Mutations at the interface of a minibinder and a DUF35 domain-containing protein

The target is a DUF35 domain-containing protein from Actinomycetes, with the sequence: MTTEPLPLDDLTDPVVLWRASDGEPARLLGSRCRTCDARAFPSRSLCFGCLGTDLEPLALGPAGVLYSYSTVRVSASRAVPYTLGYVDLPEGPRVLAELGGDPDRYRPDQPVHLAVAADGSWSFVPAEEAPHE

The starting design is a 72-residue minibinder: RSRREELREALRERARENGYDLEEDFSAPQIEFAIEYLDAQGPGMPATEEDLRFALSLLRAFRGSEMEFHHR

Computed backbone of the complex, before any changes:
């Protein structure tokens, strides 16, 4: 029996971030099937819609809409509190993400925006807390 | 049988293989949160082994927690 890592420890890993250039906002990097247009995050090598392999990179966000969320305040395995949410991105994917900011200010359908911390980890925060644009 | 019922059954079997009774060991909001993950990964497709592993890891992380799953 092998010890299973907790996938939540990898949730905010910057490997999924992408920038067009150093001066541009960070985005998430997923994939698009060129055959059937199925769109996924994280990137896939096998299309969930048609099982094909002709996939290309797809930049996502940085703006999204919070579909649902939960705050965990008691945990034996991770520092608390932490908030997880499902964020709808305009390109199609619904993304599981950590949510930053005050956990008491979230509500369904709230605009949210990708944020990248100094250590490179990423989350979504309320759009009103992100740079104005 | 609906897509979400199929996902719940797959998650129940994965949980059983790892020593959990899904409905006794996890709360309804915890289960609902995990099913939402599965549903998001491949609309219209069976859950993959990797996705089920991640969904069970969410449940394990939530075990013993108090959770309200806030949705529309």
């Amino acid at each position: 029996m092998t010890t299973e890592p907790l996938p939540l420890d990898d949730l905010t890993d910057p490997v999924v971030l992408w920038r067009a250039s150093d001066g541009e906002p960070a985005r998430l990097l997923g994939s698009r099937c060129r055959t059937c247009d199925a769109r996924a995050f994280p990137s896939r090598s096998l299309c969930f819609g048609c099982l094909g392999t002709d996939l290309e990179p797809l930049a996502l966000g940085p703006a999204g809409v919070l579909y649902s969320y939960s705050t965990v305040r008691v945990s034996a395995s991770r520092a608390v509190p932490y908030t997880l949410g499902y964020v709808d991105l305009p390109e199609g994917p619904r993304v599981l993400a950590e949510l930053g900011g005050d956990p008491d200010r979230y509500r369904p359908d709230q605009p949210v925006h990708l944020a990248v911390a100094a250590d490179g980890s990423w989350s979504f925060v309320p759009a009103e807390e992100a740079p104005h644009e | 049988r609906s897509r979400r019922e199929e996902l719940r059954e797959a998650l129940r079997e994965r949980a059983r293989e790892n020593g959990y009774d899904l409905e006794e060991d996890f709360s309804a909001p915890q289960i609902e949160f995990a099913i939402e993950y599965l549903d998001a990964q491949g609309p219209g497709m069976p859950a993959t082994e990797e996705d089920l592993r991640f969904a069970l890891s969410l449940l394990r992380a939530f075990r013993g927690s108090e959770m309200e799953f806030h949705h529309r």

The site centres on a strand surface of the target that carries L84, Y86 and L96. Binder F33 and Y37, from helix 2, and F54, L58 and F62, from helix 3, cover this surface. The loop between these helices meets target F48, and binder D51 forms a salt bridge with target R44. Helix 3 also touches target P7 and L8, while a short binder strand near the C-terminus runs alongside target S68, Y69 and S70.

All structures and binding effects described here are computed, and experiments would be needed to confirm them. Each variant is made from the best binder so far, called the parent sequence, and is compared with it.

The first variant combines L58Y, F62N and G64N, and its predicted hold on the target is far looser. In the parent sequence, L58 rests on target L8 and L96, F62 on target V72 and L84, and G64 only grazes target V74. The variant cannot be placed reliably, so its contacts are unknown. Disruption of the hydrophobic face of helix 3 is a plausible cause, although the mutations cannot be judged separately.

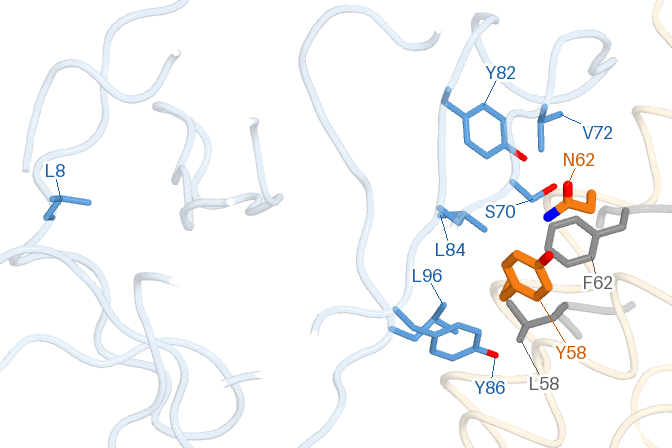
L58Y and F62N near target L8, V72, L84 and L96, with old side chains in gray, new ones in orange and target residues in blue. Each close-up shows one of several predicted models, with close polar atoms joined by dashes; some don't hold up in repeat predictions, and the text doesn't count them.

As a result of M45F, predicted affinity is gained. In the binder's loop, methionine touches target F48, whereas phenylalanine reaches both F48 and G49. A rigid aromatic ring probably fits this patch better than a flexible chain. Elsewhere, binder E66 gains a backbone hydrogen bond with target R73, and binder F69 leaves target Y86. The mutation is carried forward.

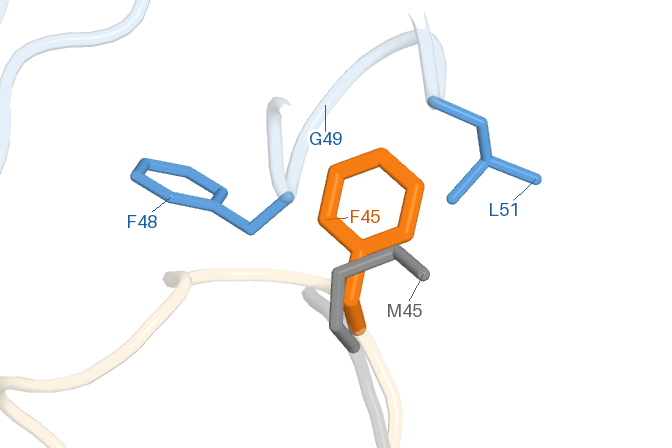
M45F beside target F48, G49 and L51.

The complex bearing F69N is likely tighter than that of the parent sequence. On the binder's strand, phenylalanine lies against target S68 and Y69, while asparagine hydrogen-bonds to target S70, suggesting that a short polar group suits this edge. Binder E68 loses its bond to that serine, but binder S65 and M67 gain contact with target S75 and V72, respectively. F69N joins the parent sequence.

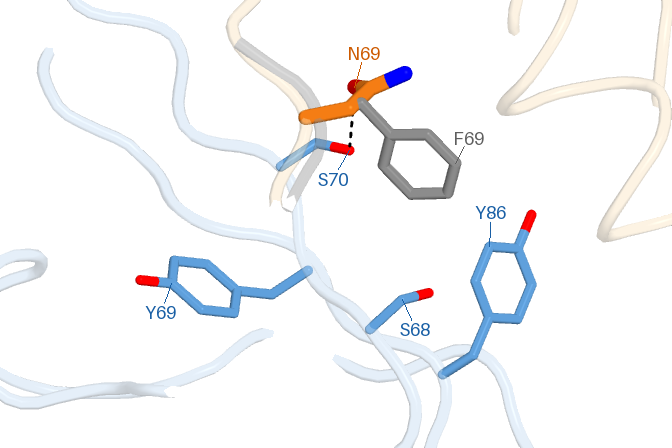
F69N beside target S68, Y69, S70 and Y86.

With A61E, the modelled hold is neither tighter nor looser. Alanine in helix 3 touches target L8. Glutamate adds contact with target P7, a hydrogen bond to the L8 backbone and a salt bridge with target R78. However, it approaches the like charge of target D9, and binder F54 leaves target L96, which may cancel the gains. Alanine is retained.

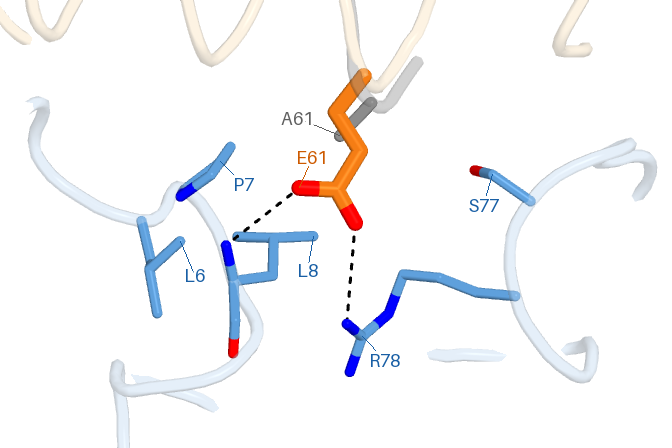
A61E near target P7, L8 and R78.

When E36D, F45R and N69Q are made together, much predicted affinity is lost. The shorter D36 keeps target Y86 but gives up target Y67 and the salt bridge with target R94. Binder R45 still lies on target F48 and G49 and adds a hydrogen bond to the G49 backbone, whereas binder Q69 no longer bonds to target S70. Any of these mutations could contribute, and none is kept.

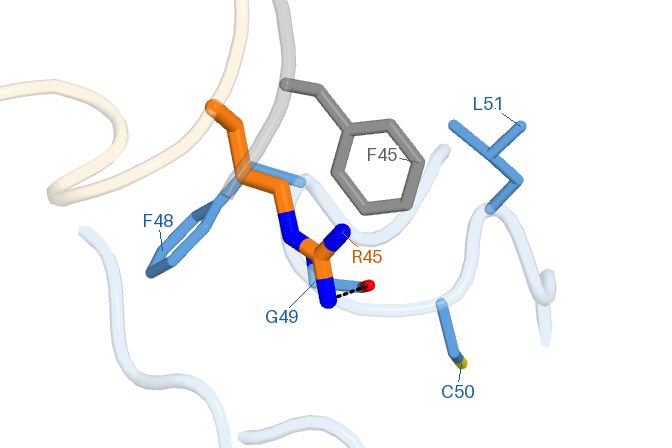
F45R beside target F48, G49, C50 and L51.

The complex bearing G42E is likely about as tight as that of the parent sequence. The loop glycine scarcely reaches target F48, while glutamate lies against it and forms a salt bridge with target R44. Binder Q41 loses a hydrogen bond to the same arginine, so one polar partner may simply replace another. The parent sequence is unchanged.

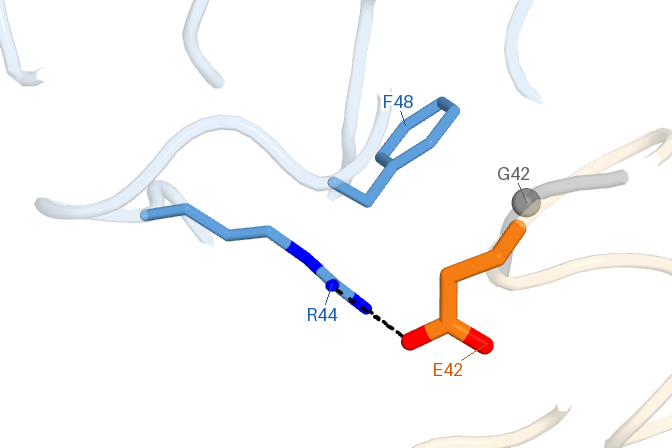
G42E beside target R44 and F48.

The mutation F33W leaves the computed hold far looser. Phenylalanine in helix 2 sits among target S70, L84, Y86 and L96, and tryptophan keeps these contacts while adding target Y69 and G85. However, binder S65, E66 and M67 lose interactions with target S75, V74 and S70, respectively. The larger ring may displace this neighbouring loop at a cost that its added contacts do not repay. Phenylalanine stays.

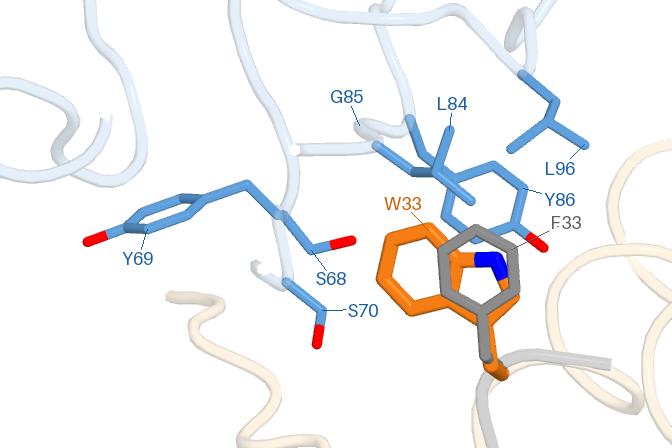
F33W among target Y69, S70, L84, G85, Y86 and L96.

Through the combination of G42E, D51S and S65D, the binder gains predicted affinity. Binder E42 forms a salt bridge with target R44 as position 51 gives one up. In the loop after helix 3, S65 touches target S75, whereas D65 also touches target V72 and hydrogen-bonds to target S75 and Y82, whose hydroxyls are good partners for a carboxylate. Since G42E alone makes little difference, the gain probably involves the other mutations, but neither is isolated. All three are carried forward.

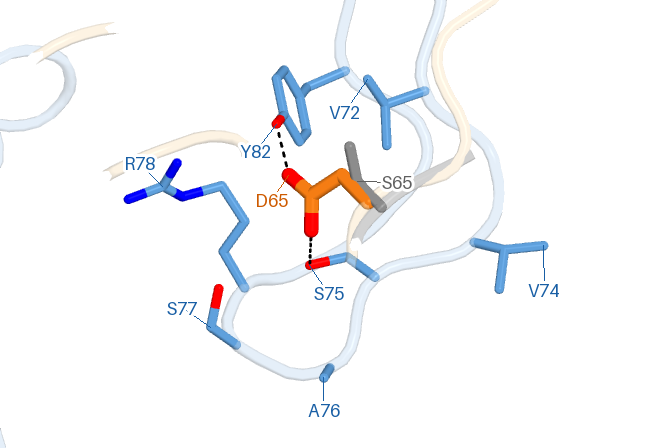
S65D near target V72, S75 and Y82.

A binder bearing Q41V likely forms a complex no different in strength from that of the new parent sequence. Glutamine at the end of helix 2 hydrogen-bonds to target R44, while valine only skims target F41, R44 and F48. The bonds may be dispensable because binder E42 now engages the arginine. The mutation is not kept.

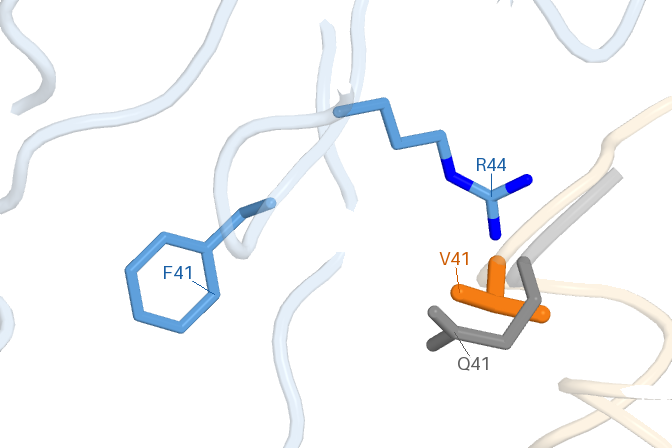
Q41V beside target F41 and R44.

With F33K, the predicted hold is far looser. No dependable bound arrangement emerges to replace the ring's contacts with target S70, L84, Y86 and L96. Burying a charge on this largely hydrophobic surface is probably costly. Together with F33W, this suggests that both size and chemistry matter here, and phenylalanine is retained.

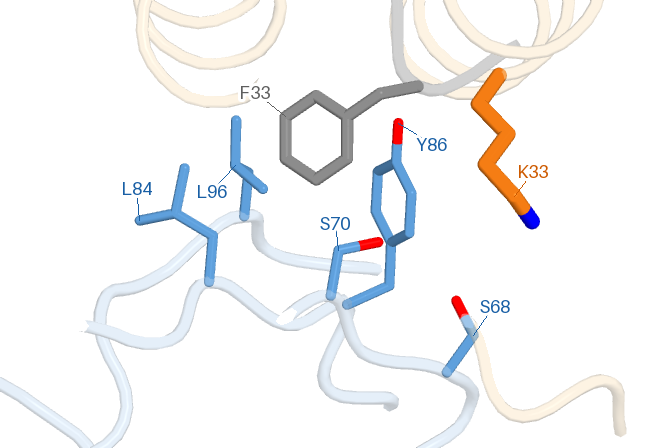
F33K with target S70, L84, Y86 and L96.

As a result of E68H, H70M and R72V, computed affinity falls sharply. In the parent sequence, E68 and H70 pair through their backbones with target T71 and Y69, and R72 forms a salt bridge with target D109. Valine cannot keep that bridge, and the strand pairing may also suffer. The variant's position on the target is too uncertain to confirm either explanation, and it is set aside.

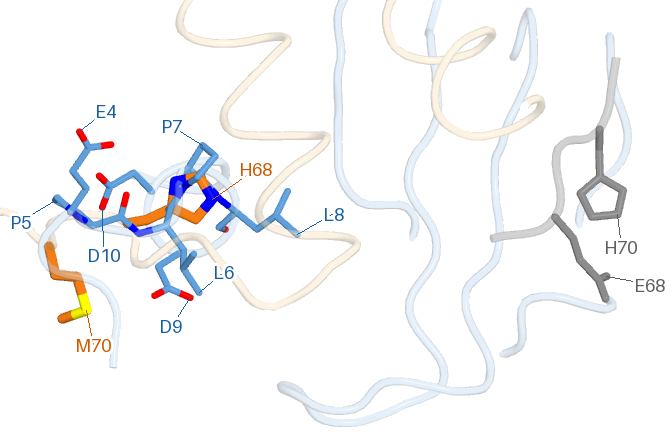
H70M and E68H, with the variant superimposed on the earlier design's pose and target residues E4 to D10 drawn.

The complex bearing E36F is likely comparable in strength to that of the parent sequence. Glutamate in helix 2 touches target Y67 and Y86 and forms a salt bridge with target R94. Phenylalanine keeps the tyrosines and trades the bridge for contact with target S68, while binder R4 gains a hydrogen bond to target Y67. The exchange appears even and is not adopted.

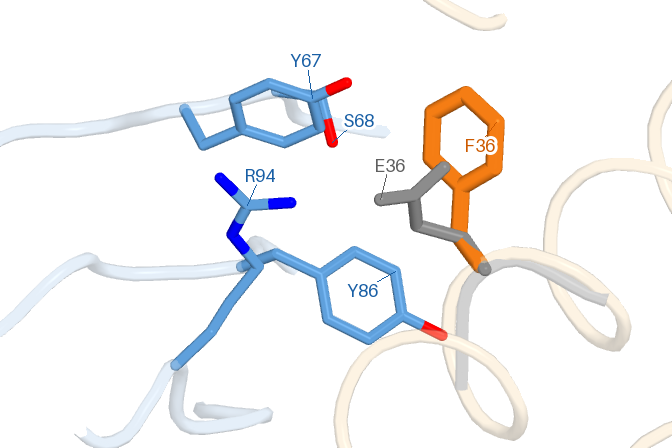
E36F near target Y67, S68, Y86 and R94.

With E36S, the expected hold is neither tighter nor looser. Serine touches only target Y86, giving up target Y67 and R94 without evident compensation. The salt bridge therefore seems to contribute little, although glutamate remains in the parent sequence.

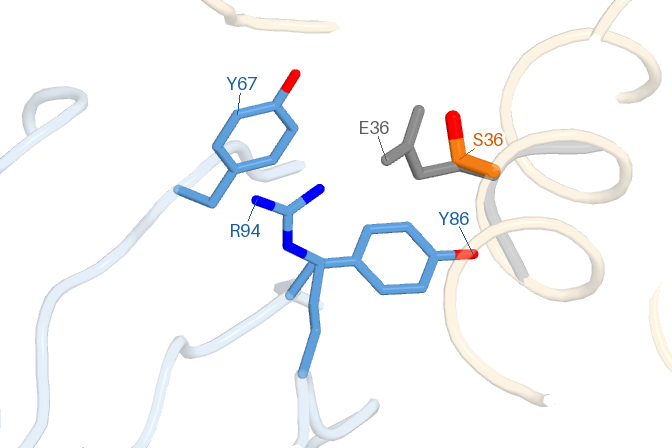
E36S near target Y67, Y86 and R94.

As a result of E36V, predicted affinity is neither gained nor lost. Valine keeps contact with target Y67 and Y86 but cannot form the salt bridge. Binder R4 again bonds to target Y67, and binder H71 leaves target S68. A small branched side chain appears to be tolerated, but it is not carried forward.

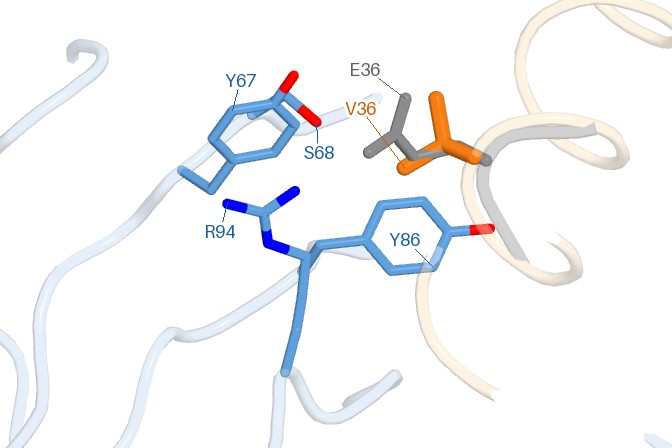
E36V near target Y67, S68, Y86 and R94.

The complex bearing A40D is likely no different in strength from that of the parent sequence. Alanine in helix 2 already touches target R94, and aspartate adds a salt bridge to it. The attraction may be offset by the cost of removing water from the charges, or by sharing the arginine with binder E36. Alanine stays.

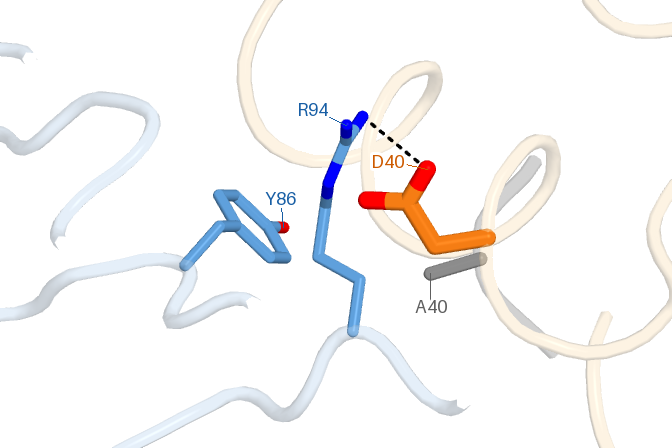
A40D beside target Y86 and R94.

The mutation L58P makes the modelled hold far looser. Leucine rests on target L96, whereas the variant has no reliable placement. Proline lacks the backbone amide hydrogen needed within a helix, so it probably distorts helix 3 as well as removing a hydrophobic contact. Leucine is retained.

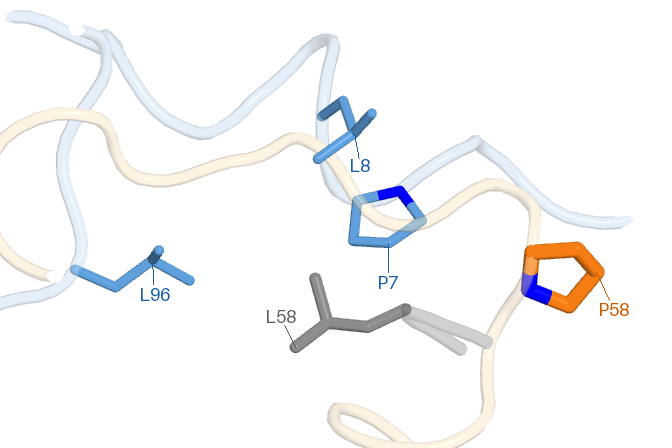
L58P near target P7, L8 and L96, with the variant superimposed on the earlier design's pose.

Following E36I, computed affinity is essentially unchanged. Like valine, isoleucine lies against target Y67 and Y86 without the bridge to target R94, and binder R4 bonds to target Y67. It is not adopted. The tolerance of this position suggests that the earlier loss with E36D, F45R and N69Q owes more to the latter two, although aspartate is not tested alone.

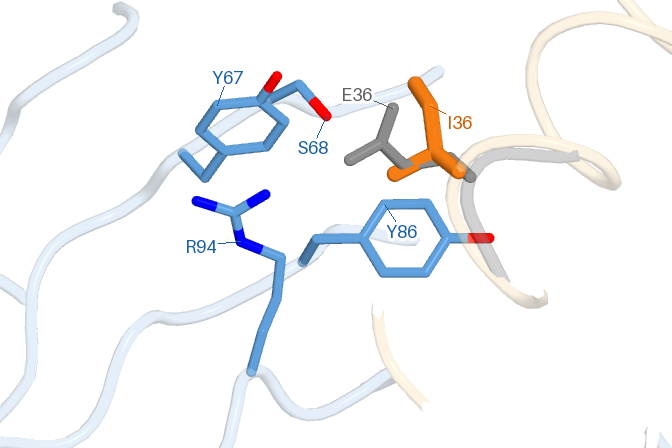
E36I near target Y67, S68, Y86 and R94.

A binder bearing H70L likely binds about as tightly as the parent sequence. Leucine touches target S68 and Y69 but lacks histidine's backbone pairing with Y69. Binder N69 loses its bond to target S70, and binder R72 its bridge to target D109. Meanwhile, binder E68 gains interactions with target S70, T71 and R73, suggesting that the strand finds an equivalent arrangement. Histidine stays.

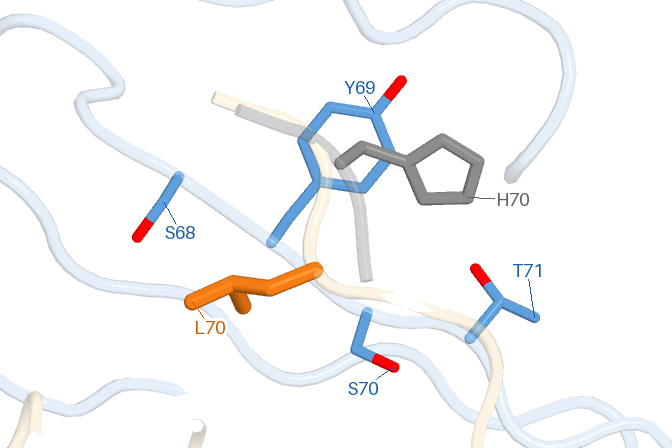
H70L beside target S68, Y69, S70 and T71.

With T48Y, the predicted hold is looser. The binder's loop threonine only brushes target R44, while tyrosine lies on target F48 and hydrogen-bonds to its backbone. However, binder E42 loses its contact and salt bridge with target R44, and binder Q41 loses its backbone bond to that residue. The bulky ring may unsettle the loop, and the mutation is not kept.

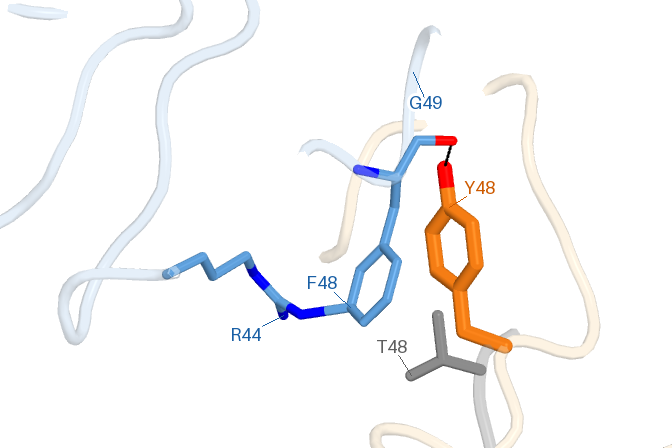
T48Y near target R44, F48 and G49.

The best design overall carries G42E, F45 in place of methionine (M45F), D51S, S65D and F69N, and is predicted to bind far more tightly than the starting design. Its sequence is: RSRREELREALRERARENGYDLEEDFSAPQIEFAIEYLDAQEPGFPATEESLRFALSLLRAFRGDEMENHHR

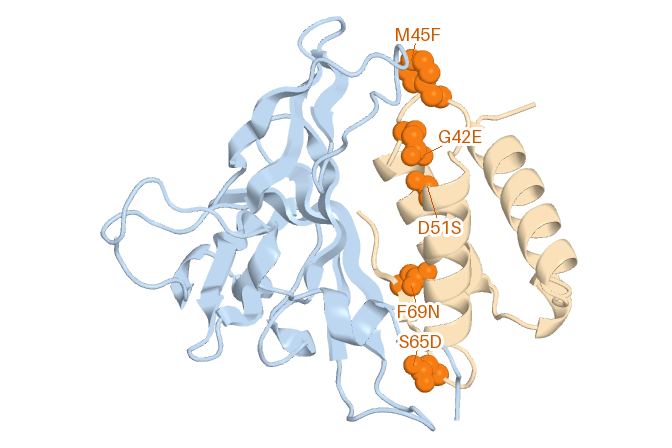
The final complex, with the target in pale blue, the binder in pale orange and side chains that differ from the start as orange spheres.

The predictions favour a hydrophobic centre in which binder F33, Y37, L58 and F62 cover target L84, Y86 and L96. Position 33 prefers phenylalanine to either a larger ring or a positive charge, and position 58 suits a helix-forming residue such as leucine. Around this centre, they favour phenylalanine at binder position 45, against target F48 and G49, and asparagine at binder position 69, within the strand that pairs with the target. Acidic residues at binder positions 42 and 65, facing target R44 and the hydroxyls of target S75 and Y82, are favoured as a set with binder S51.

Binder position 36 accepts varied side chains, and new salt bridges from positions 40 or 61 bring no predicted benefit. The changes to avoid are proline within helix 3, joint replacement of its L58 and F62 by more polar residues, simultaneous replacement of binder E68, H70 and R72, and bulky side chains at binder positions 33 or 48 that gain contacts at their neighbours' expense.